# Reading a minibinder's interface with the exodeoxyribonuclease 7 small subunit

The starting design is a helical minibinder of 72 residues, set against the exodeoxyribonuclease 7 small subunit from Ahniella.

Target sequence: MSHTEPLAPQAFESALRELEQLVQQLQAGQMPLQESLQAFERGIGLYRQCQGLLEQAELKIRQIQEHDLNAGPTASPDAS

Starting design: MEEYIEFINRQLKEAFALFKSGKPGSPDAKRPFKPVILLFREVIKQLKKENPEEAEEVEEESEKIIEEFFKQ

Folding the sequences together gives this model.
Amino acid sequence: MSHTEPLAPQAFESALRELEQLVQQLQAGQMPLQESLQAFERGIGLYRQCQGLLEQAELKIRQIQEHDLNAGPTASPDAS
Amino acid sequence: MEEYIEFINRQLKEAFALFKSGKPGSPDAKRPFKPVILLFREVIKQLKKENPEEAEEVEEESEKIIEEFFKQ
Repeated sequence: MSHTEPLAPQAFESALRELEQLVQQLQAGQMPLQESLQAFERGIGLYRQCQGLLEQAELKIRQIQEHDLNAGPTASPDAS
Repeated sequence: MEEYIEFINRQLKEAFALFKSGKPGSPDAKRPFKPVILLFREVIKQLKKENPEEAEEVEEESEKIIEEFFKQ
């Protein structure tokens, strides 16, 4: 399942909550180094996902505005 | 050994890159930064148990980066 589940605002908050849960897991447990490194890498992935979700929302708004002003050709309505 | 330091440094630099790339008018763009930094600190705690010399180097590098960011 490569598709993310919810709408962009809900996906952002869900990713942030998962990130915070990773912090709690590391703080609470005596997690081995390899698992701690994996959690850190996952946290970076969640941060990147959050940024991508916000960027896609901004791109959609800009594409709508450009379409209204200029009915010219566009390569793609979204890049994702 | 070097694998740990390089991996951790890459991830931390990515966190700062994401932080700096956030749009100025989007406070939500910065929200995941603090939890990511907390993950980094927990990783350093575990690394200190297994490789204290490398953990100290990574911690010193990260604190230099943070100081430069706030001194701007």

The binder's first helix runs along target Leu37, Phe40, Ile44 and Tyr47, with a salt bridge from binder Glu14 to target Arg48. Its second helix covers a largely hydrophobic strip that includes target Phe12, Leu16, Leu19, Val23 and Leu33. All structures and binding outcomes here are computed, and none has experimental support.

Each mutant is compared with the parent sequence, meaning the best design so far. Replacements are always in the binder, and target residues are marked as such.

## The rim of the interface

How would you categorise Leu18Ser+Arg31Lys+Glu42Ala: affinity-enhancing, affinity-reducing or affinity-neutral?

Prediction: Strongly affinity-reducing. Leu18 lies against target Tyr47, Arg48 and Gln51, whereas the small, polar serine only grazes Gln51. Lys31 keeps target Leu16 but gives up arginine's contact with target Phe12 and its salt bridge to target Glu13. Ala42 retains the same partners. Lost hydrophobic cover and lost charge pairing may both contribute.

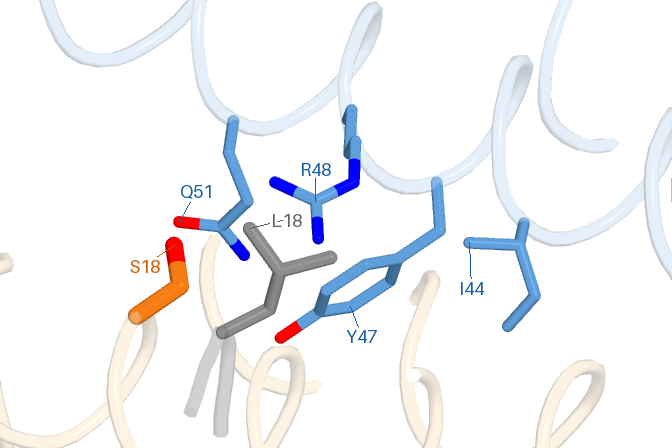
Leu18Ser beside target Tyr47, Arg48 and Gln51, with the old side chain gray, the new one orange and target residues blue. Here and below, any dashes link polar atoms that lie close in one sampled model; the description keeps to bonds found in a majority of the models.

How is binding affected by Tyr4Ile+Asp28Glu?

Prediction: Negatively. Tyr4 spans target Leu33 and Leu37 and hydrogen-bonds to target Gln34. Isoleucine, shorter and without a hydroxyl, keeps only Leu37. Glu28 stays on target Leu54 but leaves target Phe12, so the mutant loses contacts at both ends of the site.

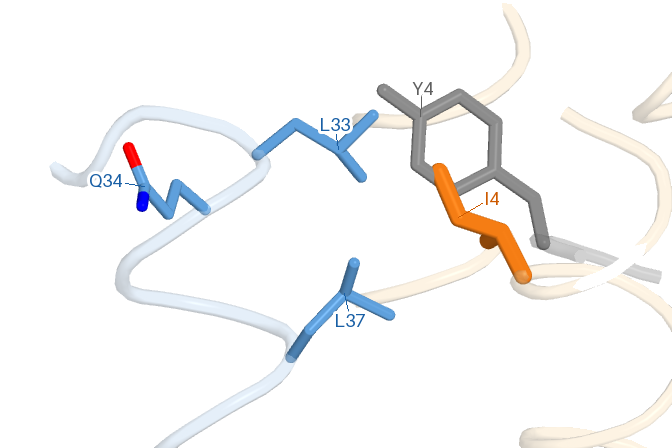
Tyr4Ile with target Leu33, Gln34 and Leu37.

Is Leu12Thr+Glu14Asp+Arg31Leu bad news for binding?

Prediction: Yes, very bad news. The mutant has no reliable modelled placement, so its contacts cannot be read. In the parent sequence, Leu12 hardly reaches the target, while Glu14 and Arg31 form salt bridges to target Arg48 and Glu13. Shortening one charged side chain and removing the other's charge plausibly disturbs that pairing.

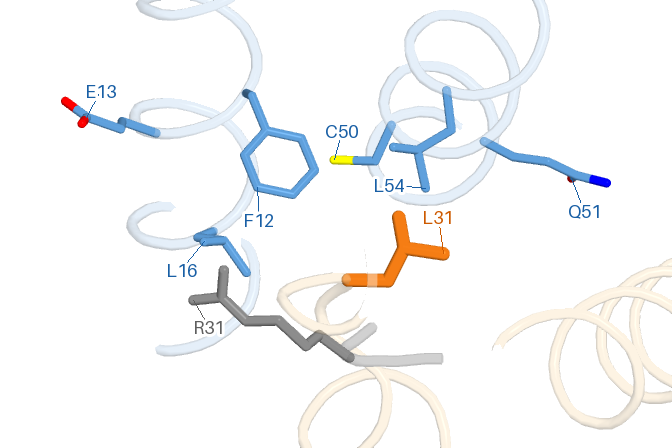
Arg31Leu near target Phe12, Glu13 and Leu16.

## Around target Phe40 and Tyr47

What consequence does Ile8Gly+Leu39Phe have for binding?

Prediction: It becomes much weaker, and no dependable pose emerges. Glycine removes the side chain that rests on target Leu37, and it tends to destabilise helices. Leu39 nestles among target Leu22, Val23 and Phe40, where a rigid ring may not fit.

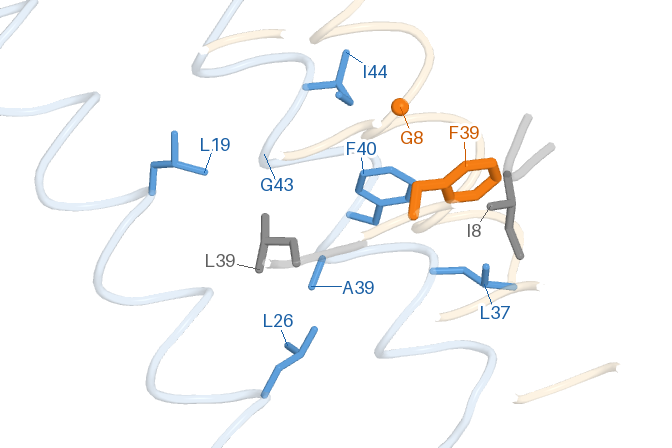
Leu39Phe and Ile8Gly laid onto the parent's pose, with target Leu19, Leu26, Leu37 and Phe40.

Is binding gained or reduced with Glu14Asp+Leu39Ile?

Prediction: Greatly reduced. Asp14 keeps the salt bridge to target Arg48 but no longer lies against target Ile44. Ile39 keeps leucine's partners and adds target Leu26. The contacts do not readily explain so large a drop, though isoleucine's branch near the backbone may sit awkwardly here.

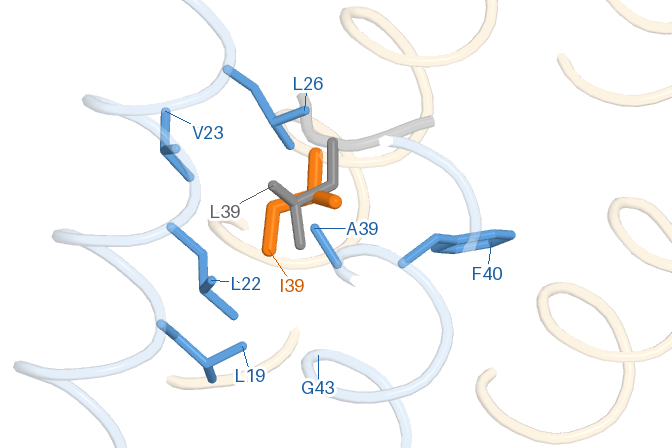
Leu39Ile among target Leu22, Val23, Leu26 and Phe40.

Is Gln11Lys+Pro32His+Phe33Tyr affinity-enhancing, affinity-reducing or affinity-neutral?

Prediction: Strongly affinity-reducing, with no trustworthy placement. Gln11 normally rests on target Phe40 and Ile44, and lysine would bring positive charge near target Arg48. Histidine may crowd the space Pro32 fills between target Leu16, Tyr47 and Cys50, while Tyr33 adds a hydroxyl to a ring lying against target Tyr47. Any of these could be responsible.

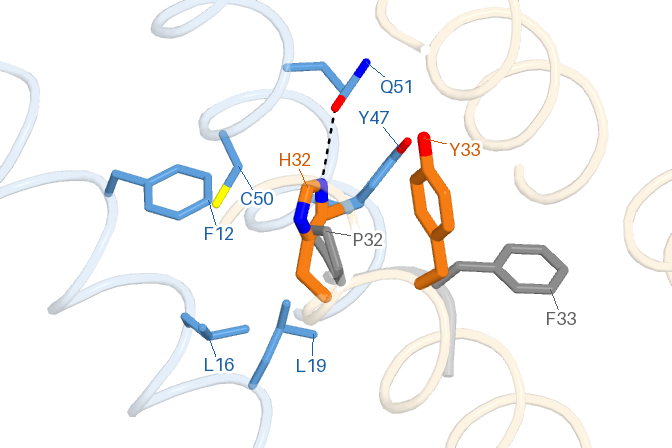
Pro32His and Phe33Tyr with target Leu16, Tyr47 and Cys50.

How does binding respond to Phe19Leu+Phe33His?

Prediction: Very negatively. Leu19 touches target Tyr47 and Gln51, but the backbone hydrogen bond between position 19 and that tyrosine disappears. His33 still meets target Tyr47, now with a smaller, more polar ring. Binder Leu18 also loses its hold on the tyrosine, suggesting that these neighbours enclose it together.

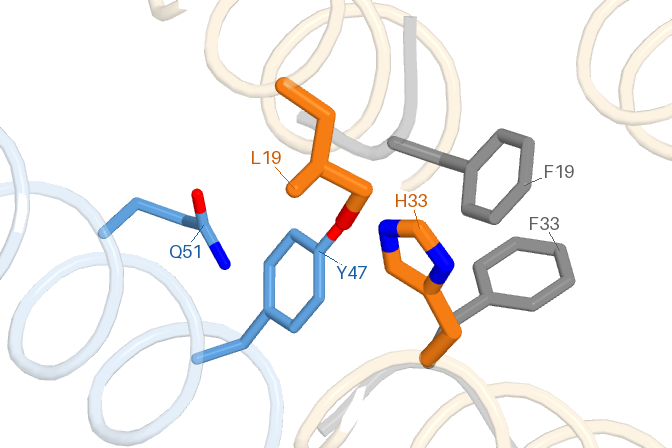
Phe19Leu and Phe33His beside target Tyr47 and Gln51.

Would Ala29Ser+Pro32Thr+Glu57Lys be bad news for binding?

Prediction: No, neither good nor bad. Thr32 keeps proline's partners and adds target Phe12, so another compact residue seems acceptable here. Ser29 loses a backbone hydrogen bond to target Gln51, and position 57 makes no lasting contact in either form. The starting design remains the parent sequence.

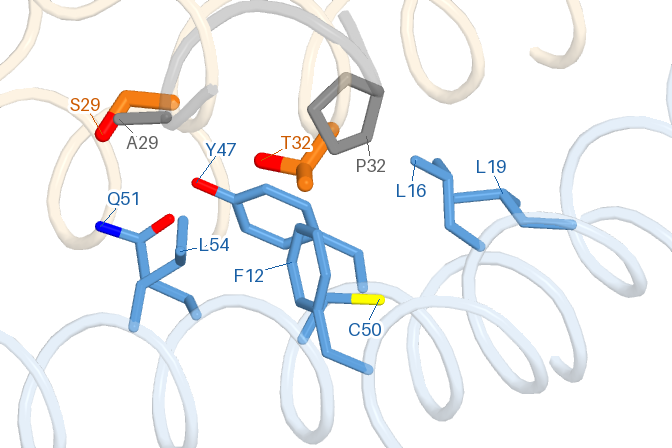
Pro32Thr and Ala29Ser with target Phe12, Leu16, Tyr47 and Gln51.

## Along the first helix and beside target Leu33

What does Ile8Tyr+Ala15Tyr+Leu47Tyr do to binding?

Prediction: It makes binding much weaker. The tyrosines at binder positions 8 and 47 find only the existing partners, target Leu37 and Leu33. Tyr15 settles on target Ile44, which alanine only brushes, but binder Gln11 and Glu14 both lose that residue. The added bulk may prop the first helix away from the target.

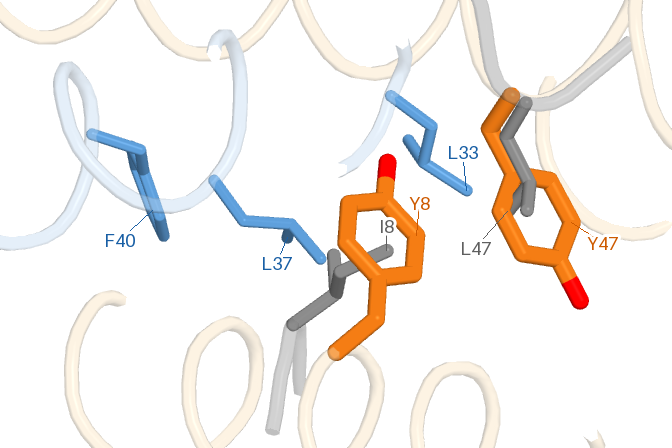
Ile8Tyr and Leu47Tyr with target Leu33, Leu37 and Phe40.

Does Phe7Leu+Leu47Gly gain binding or reduce it?

Prediction: It reduces binding sharply. Phe7 reaches target Leu37 and Glu41, while the shorter leucine finds no steady partner. Gly47 scarcely touches target Leu33, which binder Leu47 covers. Both replacements withdraw hydrophobic surface, the likely cost.

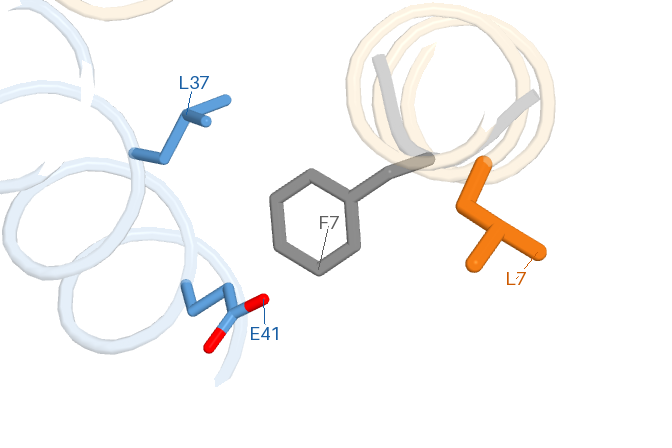
Phe7Leu near target Leu37 and Glu41.

## The second helix and its neighbours

Which category fits Glu14Lys+Leu39Tyr+Glu42Asn: affinity-enhancing, affinity-reducing or affinity-neutral?

Prediction: Strongly affinity-reducing, leaving the pose uncertain. Lys14 would face target Arg48 with a like charge where glutamate forms a salt bridge. Tyr39 would bring a ring and a hydroxyl into a hydrophobic pocket. Asn42 shortens a side chain resting on target Leu26 and Gln27. Their separate effects are unknown.

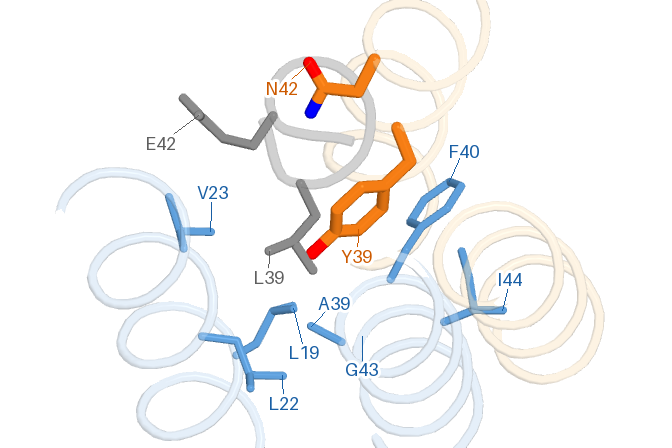
Leu39Tyr and Glu42Asn laid onto the parent's pose, with target Leu22, Val23 and Phe40.

How is binding affected by Ile8Val+Pro35Ala+Lys49Glu?

Prediction: Positively. Val8 meets target Phe40 in place of Leu37. Ala35 keeps proline's contact with target Leu19, and Glu49 gives up lysine's hydrogen bond to target Gln30. Elsewhere, binder Gln11 gains a hydrogen bond to target Arg48, and the Ala15 backbone gains one to target Tyr47.

A smaller residue at 8 and a helix-friendly alanine at 35 may let the helices settle more closely, though no replacement can be credited alone. This mutant becomes the parent sequence.

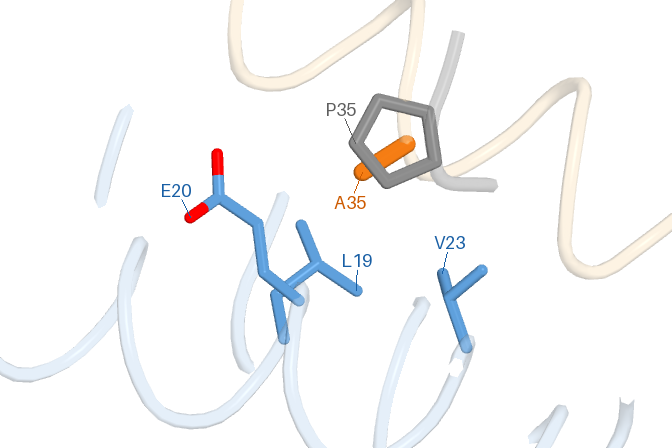
Pro35Ala with target Leu19, Glu20 and Val23.

Is Leu39Met+Glu50Tyr bad news for binding?

Prediction: No, it is good news. Met39 keeps target Leu19, Val23, Leu26, Phe40 and Gly43, dropping only Leu22, and its flexible chain seems to suit this pocket. In the current parent sequence Glu50 only skims target Leu33, whereas tyrosine lays a ring against it, plausibly shielding it from water. Both replacements are carried forward in the new parent sequence.

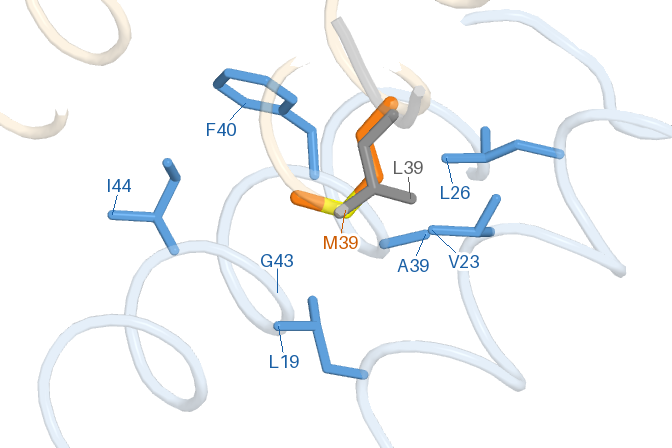
Leu39Met among target Leu19, Val23, Leu26, Phe40 and Gly43.

What follows for binding from Asp28Asn+Phe40Asp+Tyr50Ser?

Prediction: It becomes much weaker. Asn28 keeps target Leu54, but Ser50 nearly loses target Leu33. Binder position 40 only grazes the target before and after, so any harm from aspartate may come from disturbing the binder's own hydrophobic packing.

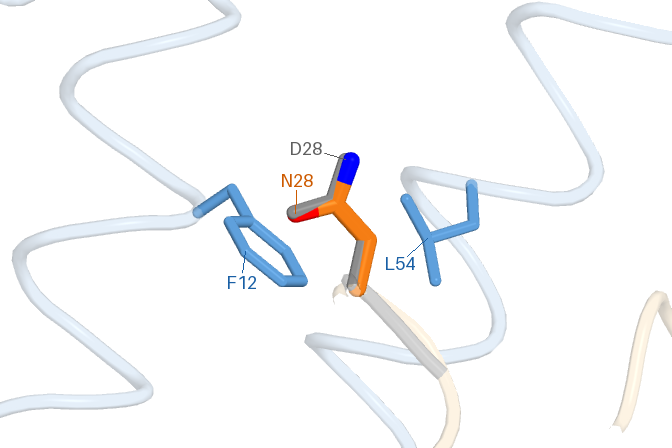
Asp28Asn with target Phe12 and Leu54.

## The face bearing target Ile44 and Arg48, and the adjoining pockets

Is binding gained or reduced with Phe7Tyr+Ala15Leu?

Prediction: Greatly reduced. Tyr7 adds a hydrogen bond to target Glu41 but leaves target Phe40. Leu15 spreads over target Ile44, Tyr47 and Arg48, yet the backbone hydrogen bonds from binder positions 15 and 19 to target Tyr47 vanish, as does Gln11's bond to target Arg48. Like tyrosine earlier, leucine may be too large at 15.

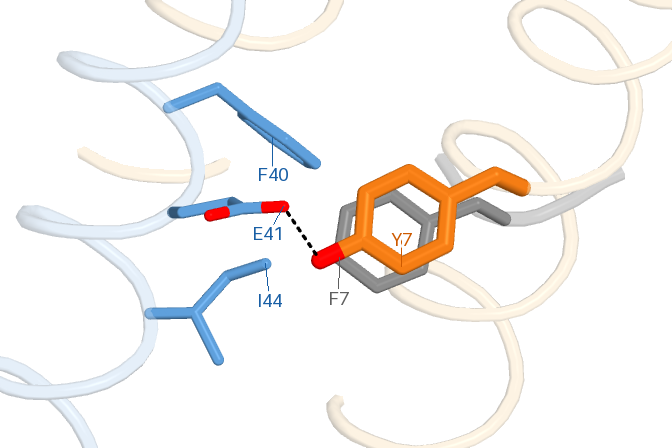
Phe7Tyr beside target Phe40, Glu41 and Ile44.

Would you call Phe33Asp+Tyr50Trp affinity-enhancing, affinity-reducing or affinity-neutral?

Prediction: Strongly affinity-reducing, and the binder cannot be placed with confidence. Aspartate puts a charge where Phe33 rests on target Tyr47, probably a poor exchange. Tryptophan might still cover target Leu33, but this pairing cannot show whether its extra bulk is tolerated.

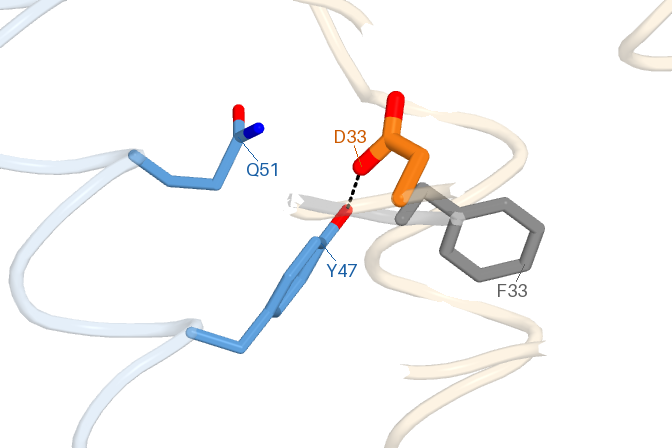
Phe33Asp near target Tyr47 and Gln51.

How is binding affected by Gln11Glu+Met39Leu?

Prediction: It isn't, really. Glu11 stays on target Phe40 and Ile44 and turns the hydrogen bond with target Arg48 into a salt bridge. Leu39 trades target Leu19 for Leu22. Both replacements may be harmless, or their effects may cancel. The parent sequence keeps Gln11 and Met39.

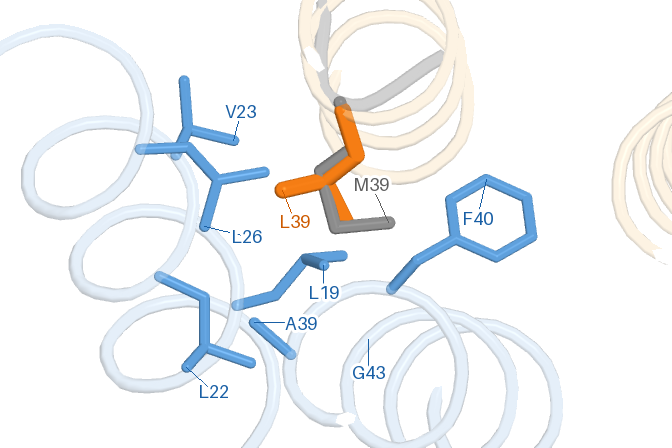
Met39Leu with target Leu19, Leu22, Val23 and Phe40.

Does Val8Ile+Pro32Leu+Met39Leu spell bad news for binding?

Prediction: Yes, very bad news. Ile8 and Leu32 keep their predecessors' partners, while Leu39 loses target Leu19 and Leu26. Binder Leu18 and Phe19 also let go of target Tyr47. Because Ile8 and Leu39 both occur in earlier parent sequences, suspicion falls on the bulkier Leu32, although it is not tested alone.

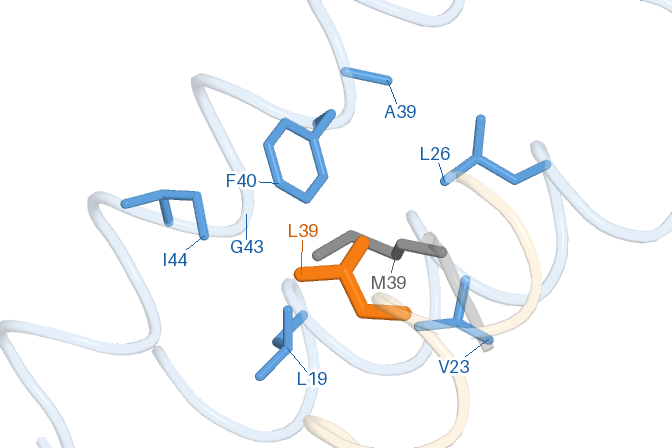
Met39Leu among target Leu19, Val23, Leu26 and Phe40.

What consequence does Arg31Gln+Phe33Asn+Leu38Phe have for binding?

Prediction: It becomes much weaker, with no credible pose. Glutamine cannot reproduce the salt bridge that Arg31 now makes with target Glu20. Asparagine removes the ring beside target Tyr47, and phenylalanine enlarges the side chain resting on target Val23. Each is a plausible cause.

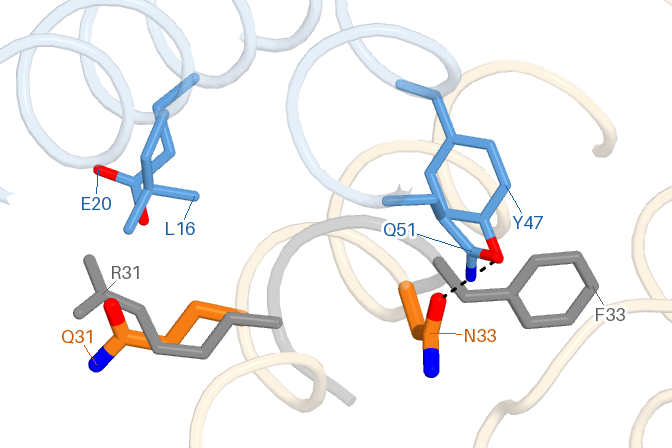
Arg31Gln and Phe33Asn with target Leu16, Glu20, Tyr47 and Gln51.

## The whole interface

The best design overall carries Ile8Val+Pro35Ala+Leu39Met+Lys49Glu+Glu50Tyr. Its modelled interface is confident, and it is predicted to bind far better than the starting design.

Final design: MEEYIEFVNRQLKEAFALFKSGKPGSPDAKRPFKAVILMFREVIKQLKEYNPEEAEEVEEESEKIIEEFFKQ

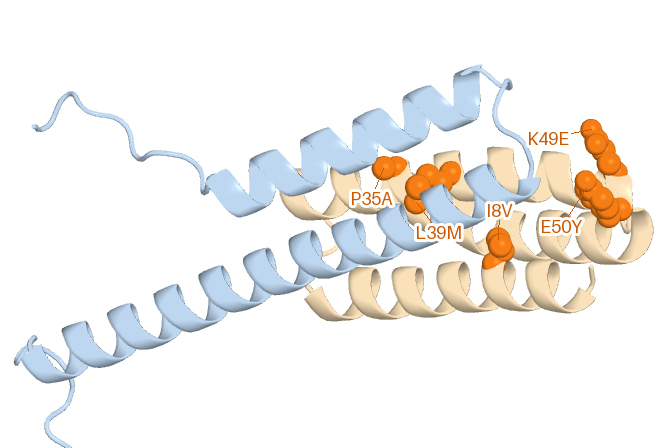
The final complex, with the target pale blue, the binder pale orange and side chains that differ from the start shown as orange spheres.

What does this target want from a binder? Every mutant combines replacements, so the preference at any single position is an inference.

The predictions favor a close hydrophobic enclosure of target Tyr47, built from binder Leu18, Phe19 and Phe33, with a small alanine at 15 and a compact proline, or possibly threonine, at 32. They favor methionine or leucine at 39, in the pocket beside target Val23 and Phe40, and Phe7 with a modest side chain such as valine at 8. Binder Leu47 and Tyr50 cover target Leu33, and Ala35 rests on target Leu19.

At the edges, the predictions favor complementary polar groups: Glu14 and either glutamine or glutamate at 11 facing target Arg48, and Arg31 near target Glu13 or Glu20.

They disfavor rings or isoleucine at 39, extra bulk at 15 and 32, more polar residues at 33, glycine at 8 or 47, and lysine near target Arg48. An added contact is no guarantee of better predicted binding, especially when neighbouring residues lose theirs.